Editing a nanobody against an LprI-like domain

The target is a lysozyme inhibitor LprI-like N-terminal domain-containing protein from Pseudomonadaceae: MTMPTLYKYLSLVFLPLTAWADYDMQYQACLDASGAINNASVAGCAEGVSEAAKKEMNRVYQQLFLKLQEGAPQDAQQLEATQKAWLIYRNSQCDLQGKHVGSPMYYTCPMQLNIQRVEELKFLLENGD

The starting binder is a nanobody (VHH): QVQLQESGGGLVQAGGSLRLSCAVSGIISDDPFFYWYRQAPGKQRELVAIILDEDNTIYADSAKGRFTISRDNTKNTVYLQMDNLKPEDTAVYYCNALGGSSEYWGQGTQVTVSS

Backbone model:
Amino acid sequence: MTMPTLYKYLSLVFLPLTAWADYDMQYQACLDASGAINNASVAGCAEGVSEAAKKEMNRVYQQLFLKLQEGAPQDAQQLEATQKAWLIYRNSQCDLQGKHVGSPMYYTCPMQLNIQRVEELKFLLENGD
Amino acid sequence: QVQLQESGGGLVQAGGSLRLSCAVSGIISDDPFFYWYRQAPGKQRELVAIILDEDNTIYADSAKGRFTISRDNTKNTVYLQMDNLKPEDTAVYYCNALGGSSEYWGQGTQVTVSS
């Protein structure tokens, strides 16, 4: 499945695409270094990039929470609720993809969603006062 | 399945300390966040602390500088160290976690701080 419509709108939303490119480069470099693309190398490479993205997501989420807590405490509560809902979504969606699309999705799906969440949280952090 | 069980609550004088424990039984996949909440009588439940991972924690303003959340993966236990307790800290304290697509809550432990 491709996202040609989303690709057409990337230039209208100026987000720092370096984060996506950086994680994608790390993933591709890992696959290249493995010498073979199979379920094991995909799982290992995706898991490693996903762990890095999760750590960054948590760092950005903490900074955003602290900023909101100081200036807009009701919005910090909303962020908490939103992050809990997103975690449930990620886990449920990736379980479905692993079961019904294929087992590499147990690893590539969380990697992709974690990277996207980093960008979503950075957008809020940078555009918050 | 996953179960959370709090312990370590009790009666303490103002200025004292307590250490709450949340024992986690079962397997939580997907690097869960662990939360401490509290609820005083007649009040809404409020966040106390979150441990996101080994480097990232969040505290409510009422807890900053007095409370410390931590995790011991070898014991599968989350802690809340509460120092310099005040009567306003009197509440039932709840451990909370997300695992898979489910949210889990402990039964709560009573903390009572006398003046």
């Amino acid at each position: 499945m491709t996202m040609p419509t989303l690709y057409k709108y990337l230039s209208l939303v100026f987000l720092p695409l370096t984060a996506w490119a950086d994680y994608d480069m790390q993933y591709q470099a890992c696959l290249d270094a493995s010498g073979a693309i199979n379920n094991a190398s995909v799982a290992g490479c995706a898991e490693g990039v996903s762990e890095a993205a999760k750590k960054e997501m948590n760092r950005v989420y903490q900074q955003l929470f602290l900023k909101l807590q100081e200036g807009a405490p009701q919005d910090a509560q909303q962020l908490e609720a939103t992050q809990k809902a997103w975690l449930i979504y990620r886990n449920s969606q990736c379980d479905l993809q692993g079961k019904h699309v294929g087992s590499p999705m147990y690893y590539t799906c969380p990697m992709q969603l974690n990277i996207q969440r980093v960008e979503e949280l950075k957008f809020l952090l940078e555009n918050g006062d | 399945q996953v179960q959370l069980q709090e312990s370590g609550g009790g009666l303490v004088q103002a200025g004292g300390s307590l250490r709450l424990s949340c024992a986690v039984s079962g397997i939580i996949s997907d690097d869960p966040f662990f939360y401490w909440y509290r609820q005083a009588p007649g009040k809404q439940r409020e966040l106390v602390a979150i441990i996101l991972d080994e480097d990232n924690t969040i505290y409510a303003d009422s807890a900053k500088g007095r409370f410390t959340i931590s995790r011991d993966n070898t014991k599968n236990t989350v802690y809340l160290q509460m120092d310099n307790l005040k009567p306003e800290d009197t509440a039932v304290y709840y451990c909370n976690a997300l695992g898979g697509s489910s949210e889990y809550w402990g039964q709560g432990t009573q903390v009572t701080v006398s003046s």

Residues are numbered sequentially along each chain, not by an antibody scheme. All structures and binding outcomes here are computed predictions, and none comes from an assay.

The site is a helical surface running from target Glu51 to Gln69 and from Glu80 to Ser92. Hydrophobic side chains, including Tyr61, Phe65, Leu87 and Ile88, lie among polar and charged ones such as Lys55, Asn58 and Lys84. The nanobody's CDR2 loop lies along the first stretch, CDR3 meets the second, and CDR1 and the framework touch both. Each candidate is made from the best design so far, called the parent, and compared with it.

1. The predicted outcome for Ile50→Trp, Leu52→Lys and Glu54→Asp, all in CDR2, is a large loss. In the parent, binder Ile50 grazes target Tyr61, Leu52 packs against target Asn58 and Tyr61, and Glu54 forms a salt bridge with target Lys55. The candidate cannot be placed on the target with confidence, so its contacts are unknown. Added bulk, a new charge or a shorter acid could each be responsible. The parent stays.

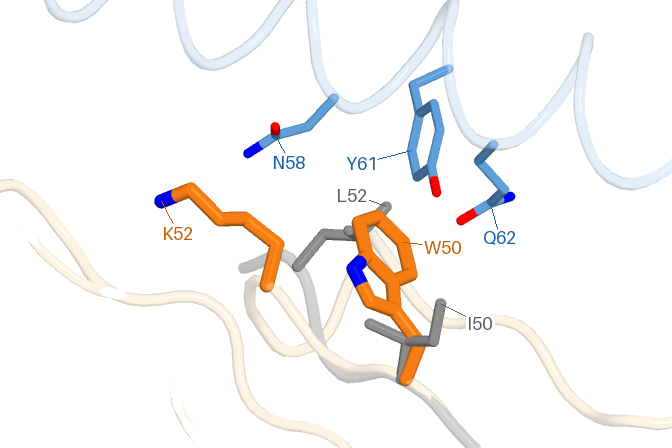
Leu52→Lys and Ile50→Trp, laid onto the parent's pose near target Asn58, Tyr61 and Gln62, with old side chains gray, new ones orange and target residues blue. Only one of the repeated predictions is pictured each time, with dashes for its possible hydrogen bonds; the text goes by what most predictions agree on, which may be fewer bonds.

2. With Ser101→Lys in CDR3, the binder is predicted to bind about as well as before. The serine only brushes target Ile88, Asn91 and Ser92. The lysine packs against the latter two and forms a salt bridge with target Asp95, but also approaches target Lys99. Attraction and repulsion may cancel, and the framework loses its contacts with target Gln69. The edit is not kept.

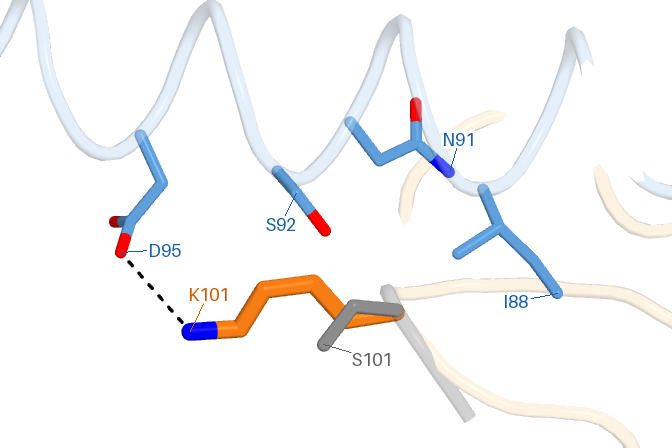
Ser101→Lys with target Ile88, Asn91, Ser92 and Asp95.

3. One would expect the candidate with Tyr35→Phe in CDR1 and Leu98→Gly and Ser101→Gly in CDR3 to bind far more weakly than the parent. The phenylalanine still packs against target Lys84, while Gly101 makes no lasting contact. Binder Leu98 rests on target Lys84, Leu87 and Ile88, whereas glycine, having no side chain, only skims Leu87. Emptying this hydrophobic patch is a plausible cause, although the binder's hydrogen bonds to target Gln69 also disappear. The parent stays.

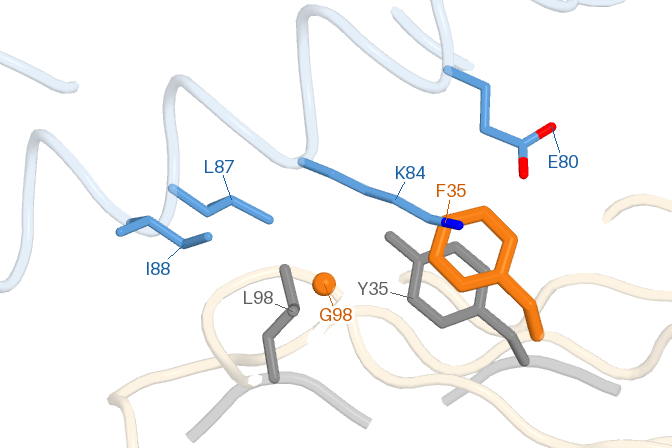
Tyr35→Phe and Leu98→Gly with target Glu80, Lys84, Leu87 and Ile88.

4. For Asp30→Tyr in CDR1 with Leu52→Asp and Asp53→Gly in CDR2, the computed result is a large loss. Binder Tyr30 loosens the aspartate's contact with target Asn91. Asp52 hydrogen-bonds to target Asn58 but gives up the leucine's packing on target Tyr61. Gly53 loses hold of target Lys55 and Asn58, and binder Asp55 loses its salt bridge to that lysine. A loosened CDR2 may explain the result, and none of the edits is kept.

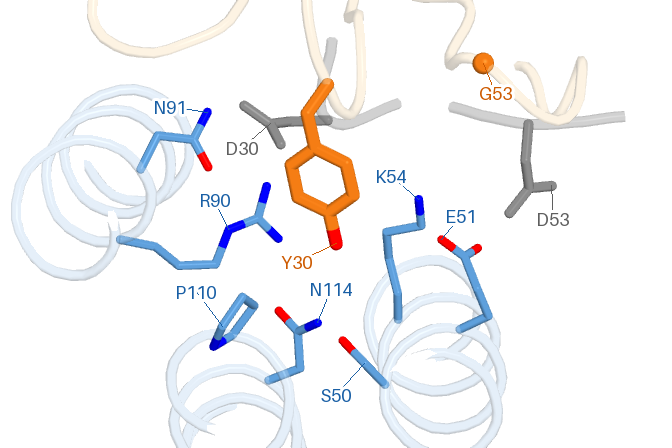
Asp30→Tyr and Asp53→Gly with target residues including Glu51, Lys54, Arg90, Asn91 and Pro110.

5. With Tyr35→Phe in CDR1 and Asp55→Ser and Ile58→Val in CDR2, the binder ends up binding much worse in the prediction. Position 35 keeps its packing on target Lys84, but the neutral serine cannot replace the aspartate's salt bridge to target Lys55. Valine, a carbon smaller than isoleucine, still meets target Gln62 and Phe65 but falls short of Tyr61. Either CDR2 edit could account for the drop, and the parent stays.

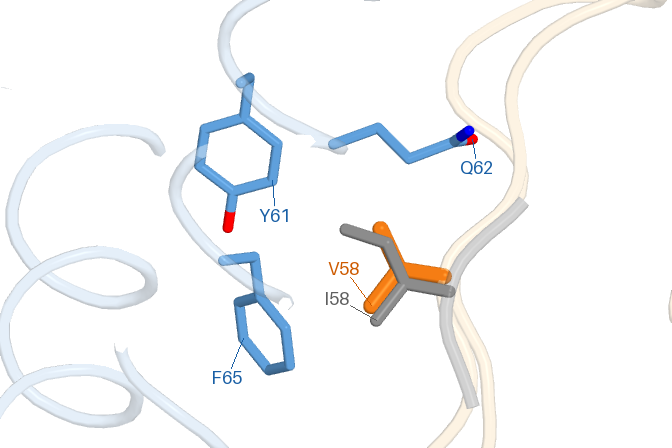
Ile58→Val with target Tyr61, Gln62 and Phe65.

6. The candidate with Leu98→Val in CDR3 is expected to bind more tightly than the parent. Valine packs against the same target residues as leucine, namely Lys84, Leu87 and Ile88, so the contacts alone do not explain the gain. Its compact, beta-branched side chain may fit the patch more easily or steady the loop, while still providing the cover that glycine lacked. This candidate becomes the parent.

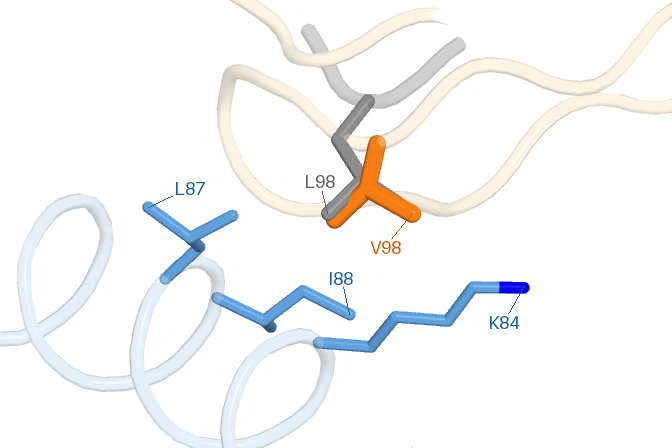
Leu98→Val with target Lys84, Leu87 and Ile88.

7. The predicted outcome for Asp31→Thr and Tyr35→Pro in CDR1 with Asn56→Ser in CDR2 is a wash. Binder Asp31 pairs with target Lys54 but sits near the like charge of target Glu51. Threonine removes that repulsion, packs against target Lys54 and Leu87 and hydrogen-bonds to target Arg90, while binder Asp30 takes over the salt bridge. Meanwhile, Pro35 largely withdraws from target Glu80 and Lys84, and Ser56 from target Asn58. Gains and losses may balance, and the parent stays.

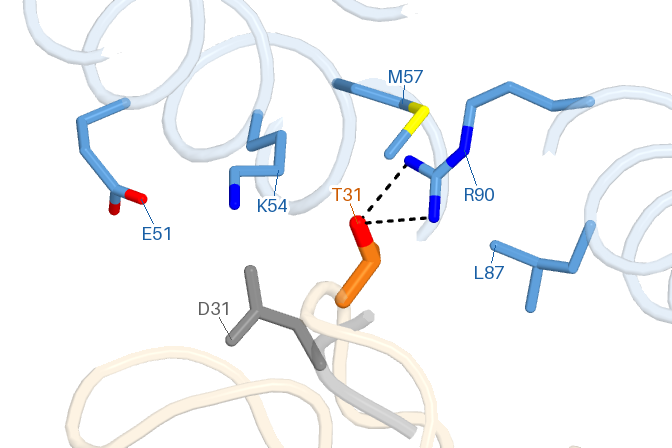
Asp31→Thr with target Glu51, Lys54, Met57, Leu87 and Arg90.

8. As for Ile58→Tyr in CDR2, the binder is predicted to bind much worse. Isoleucine nestles against target Tyr61, Gln62 and Phe65. Tyrosine keeps Phe65 and reaches target Leu66, but leaves Tyr61 and Gln62. Since this edit comes alone, it shows that the position is sensitive, probably because a long, flat ring cannot settle where the branched side chain fits. Ile58 is retained.

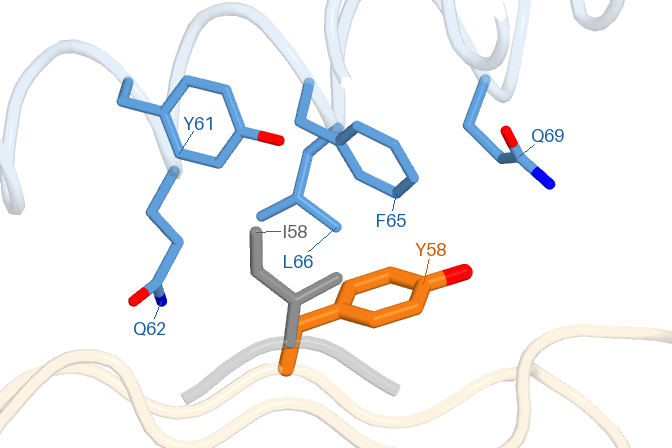
Ile58→Tyr with target Tyr61, Gln62, Phe65, Leu66 and Gln69.

9. One would expect the candidate with Phe33→Trp in CDR1 and Leu52→Pro and Asn56→Phe in CDR2 to bind more tightly than the parent. Binder Phe33 packs against target Asn58 and Leu87, whereas the broader tryptophan spans target Tyr61, Gln83 and Leu87. Proline keeps the leucine's contact with target Asn58 but gives up Tyr61. Phe56 extends the asparagine's packing on Asn58 to target Lys55 and Arg59, whose long side chains offer nonpolar surface. The larger residues may bury more of the site, though no edit can be credited separately. All three pass into the new parent.

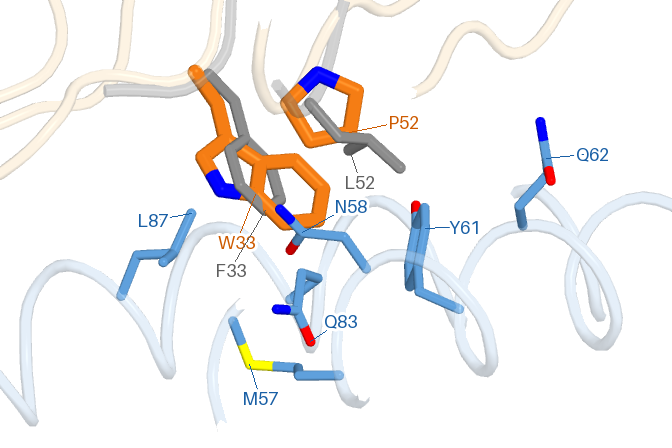
Phe33→Trp and Leu52→Pro with target Met57, Asn58, Tyr61, Gln62, Gln83 and Leu87.

10. The computed result for Ile58→Arg and Tyr59→Arg in CDR2 with Ser101→Lys in CDR3 is a large loss. Binder Arg58 hydrogen-bonds to target Gln62 but abandons the rings of Tyr61 and Phe65, and position 59 loses its backbone hydrogen bond to target Gln69. Binder Asp53 and Asp55 both part from target Lys55. Lys101 again sits between target Asp95 and Lys99. Because that edit was neutral alone, the arginines are the likelier cause. The parent stays.

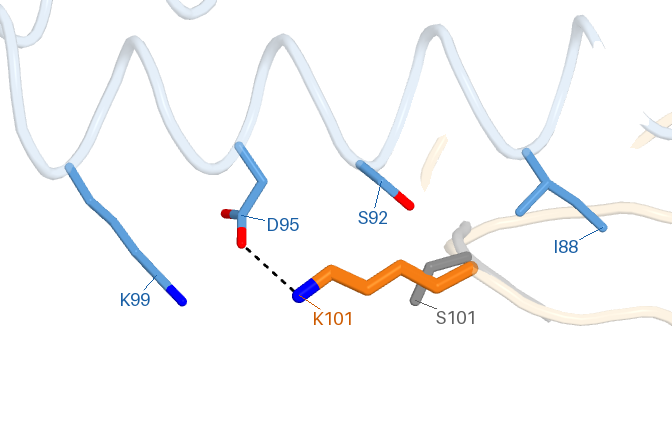
Ser101→Lys with target Ile88, Ser92, Asp95 and Lys99.

11. With Ser102→Thr in CDR3, the binder ends up with about the same predicted binding. Both side chains make only a glancing contact with target Ile88, so the added methyl group appears to have little to pack against. The edit is not kept.

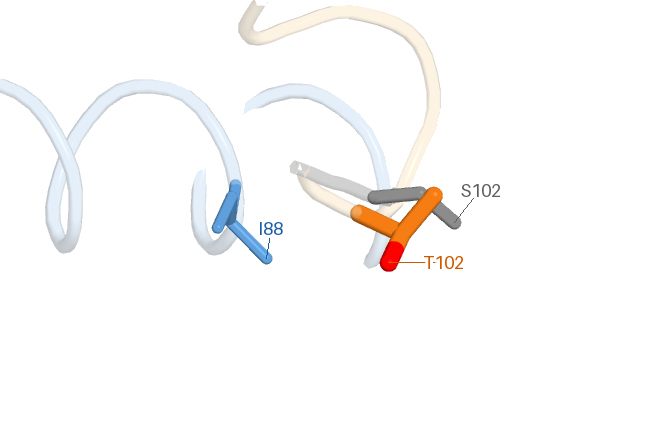
Ser102→Thr with target Ile88.

12. The candidate with Asp53→Arg and Phe56→Tyr in CDR2 and Glu103→Leu in CDR3 is expected to bind more weakly than the parent. Binder Arg53 trades a salt bridge with target Lys55 for one with target Glu51. That lysine also loses its packing with position 56 and its bridge to binder Asp55. Leu103 packs against target Ile88 but forfeits the glutamate's bridge to target Lys84. The new contacts seem insufficient to repay the loss of charge partners for these lysines, and the parent stays.

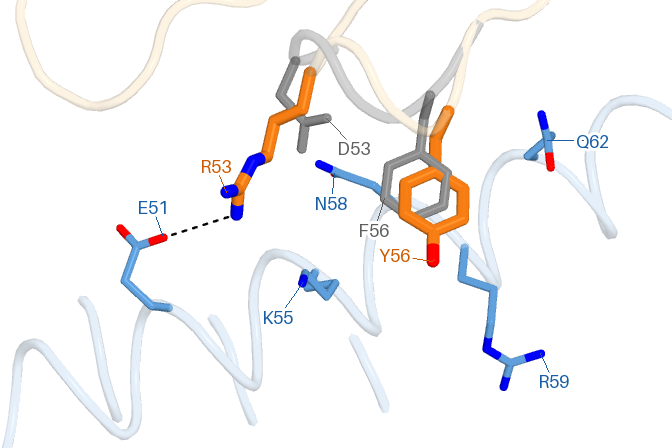
Phe56→Tyr and Asp53→Arg with target Glu51, Lys55, Asn58, Arg59 and Gln62.

13. For Tyr35→Phe alone in CDR1, the predicted outcome is a wash. Either ring packs against target Lys84, so the hydroxyl appears dispensable. This suggests that the losses in candidates 3 and 5 came from their other edits, although those had an earlier parent. Tyr35 is retained.

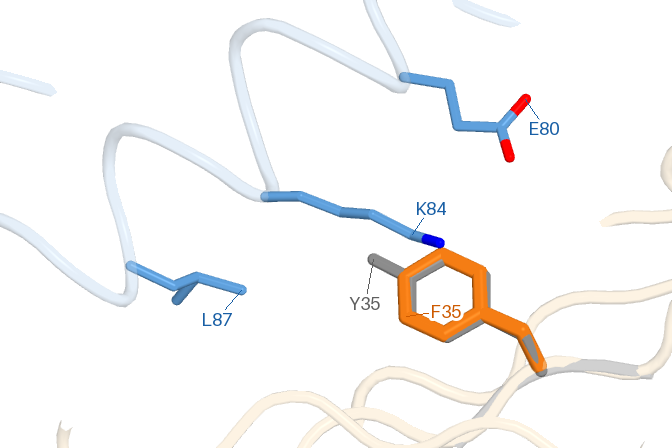
Tyr35→Phe with target Glu80, Lys84 and Leu87.

14. With Tyr35→Glu in CDR1 and Gly100→Lys and Ser102→Tyr in CDR3, the binder is predicted to bind far worse. In the parent, these positions respectively pack against target Lys84, hydrogen-bond through the backbone to target Asn91, and brush target Ile88. No reliable arrangement of the complex emerges, so contacts cannot identify the cause. An acid near target Glu80 or extra bulk in CDR3 might be responsible. The parent stays.

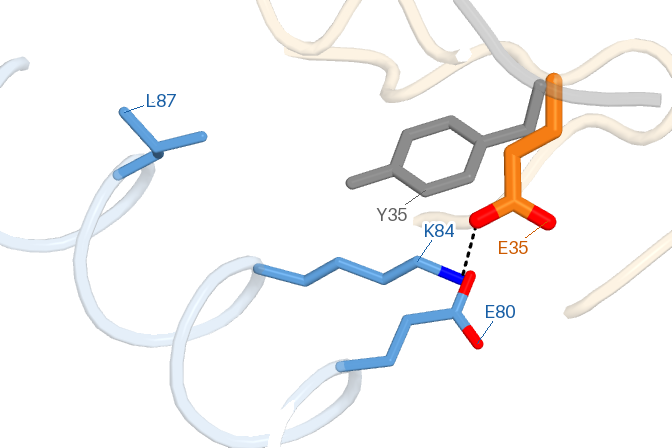
Tyr35→Glu with target Glu80, Lys84 and Leu87.

15. One would expect the candidate with Asp30→Ser in CDR1 to bind about as tightly as the parent. Serine preserves the packing on target Asn91 and adds a backbone hydrogen bond to target Arg90. The negative charge therefore seems unnecessary here, but the edit brings no clear gain and is not kept.

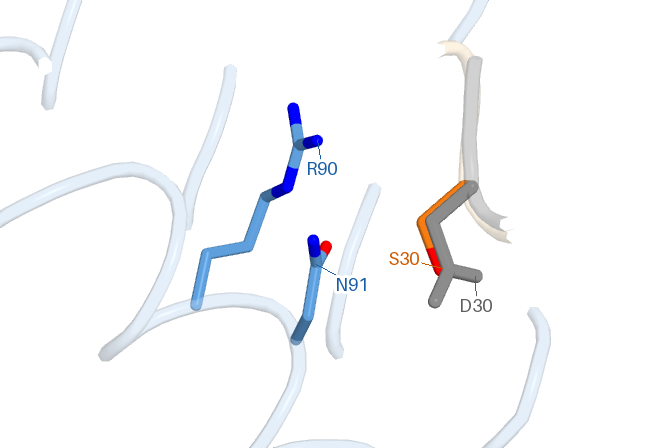
Asp30→Ser with target Arg90 and Asn91.

16. The computed result for Phe56→His in CDR2 with Gly100→Asn and Ser102→Gly in CDR3 is essentially no change. Histidine keeps the phenylalanine's packing on target Asn58 and Arg59, exchanging Lys55 for Gln62. Asn100 replaces a backbone hydrogen bond to target Asn91 with packing, and position 102 still only grazes target Ile88. Binder Asp53 loses its bridge to target Lys55 while binder Asp30 gains one to target Lys54. These exchanges may be roughly even, and the parent stays.

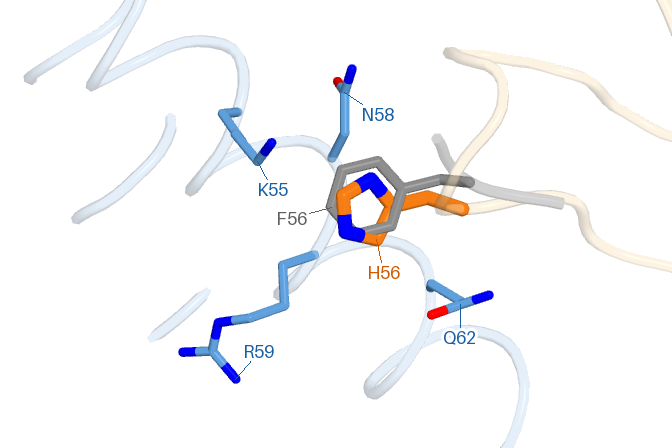
Phe56→His with target Lys55, Asn58, Arg59 and Gln62.

17. As for Phe56→His in CDR2 with Gly99→Ala and Ser101→Asn in CDR3, the binder is predicted to bind about as well as before. Histidine makes the same shift toward target Gln62, and binder Asp53 again loses its salt bridge. Ala99, like glycine, skims target Asn91, while Asn101 firms up a light contact with target Ser92. Position 56 seems to accept a smaller, more polar ring, at least in these combinations. The parent stays.

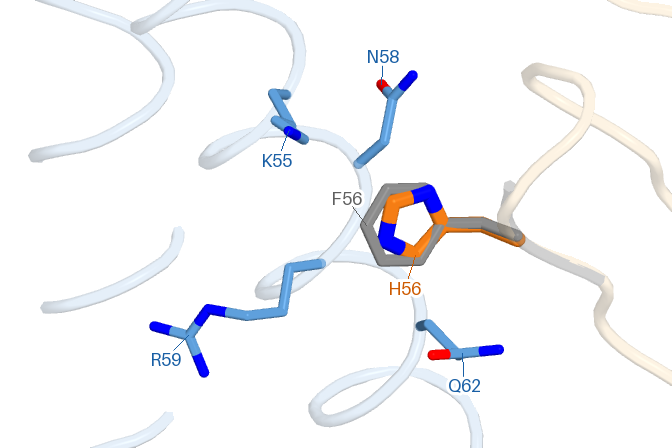
Phe56→His with target Lys55, Asn58, Arg59 and Gln62.

The best design overall is candidate 9, which carries Phe33→Trp, Leu52→Pro, Asn56→Phe and Leu98→Val. It has a confidently modelled interface and is predicted to bind far better than the starting nanobody.

Its sequence is: QVQLQESGGGLVQAGGSLRLSCAVSGIISDDPWFYWYRQAPGKQRELVAIIPDEDFTIYADSAKGRFTISRDNTKNTVYLQMDNLKPEDTAVYYCNAVGGSSEYWGQGTQVTVSS

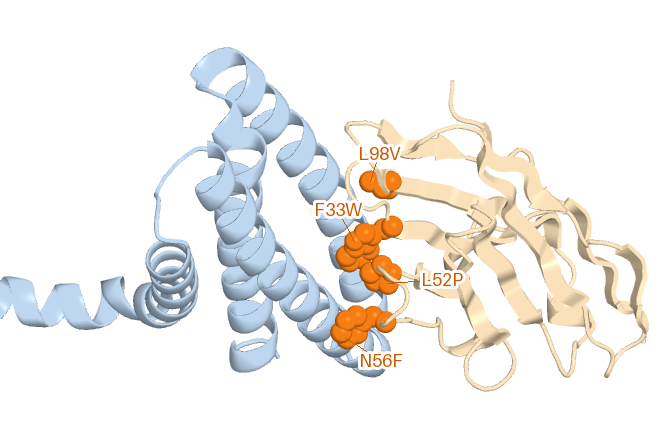
The final complex, with the target pale blue, the binder pale orange and the side chains that differ from the start shown as orange spheres.

Against this target, the predictions favor hydrophobic side chains of the right shape. Binder position 58 does best with isoleucine against target Tyr61, Gln62 and Phe65, and every replacement tried there loses Tyr61 and belongs to a much weaker predicted binder. Position 98 prefers valine to leucine against target Lys84, Leu87 and Ile88. Trp33, Pro52 and Phe56 are favored as a set, covering the surface from target Lys55 across to Leu87.

Around this packing, the favored designs supply acidic partners for the target's lysines, notably binder Asp55 for Lys55 and Glu103 for Lys84. They also keep binder Tyr37 hydrogen-bonded to target Glu80 and Lys84, and the CDR2 backbone bonded to target Gln62 and Gln69. Modest changes at binder positions 30, 35, 101 and 102 make little predicted difference. The predictions argue against tyrosine at position 58 and, less directly because the edits came in groups, against glycine at 98, charged residues at 52 or 58, and leaving target Lys55 without an acidic partner.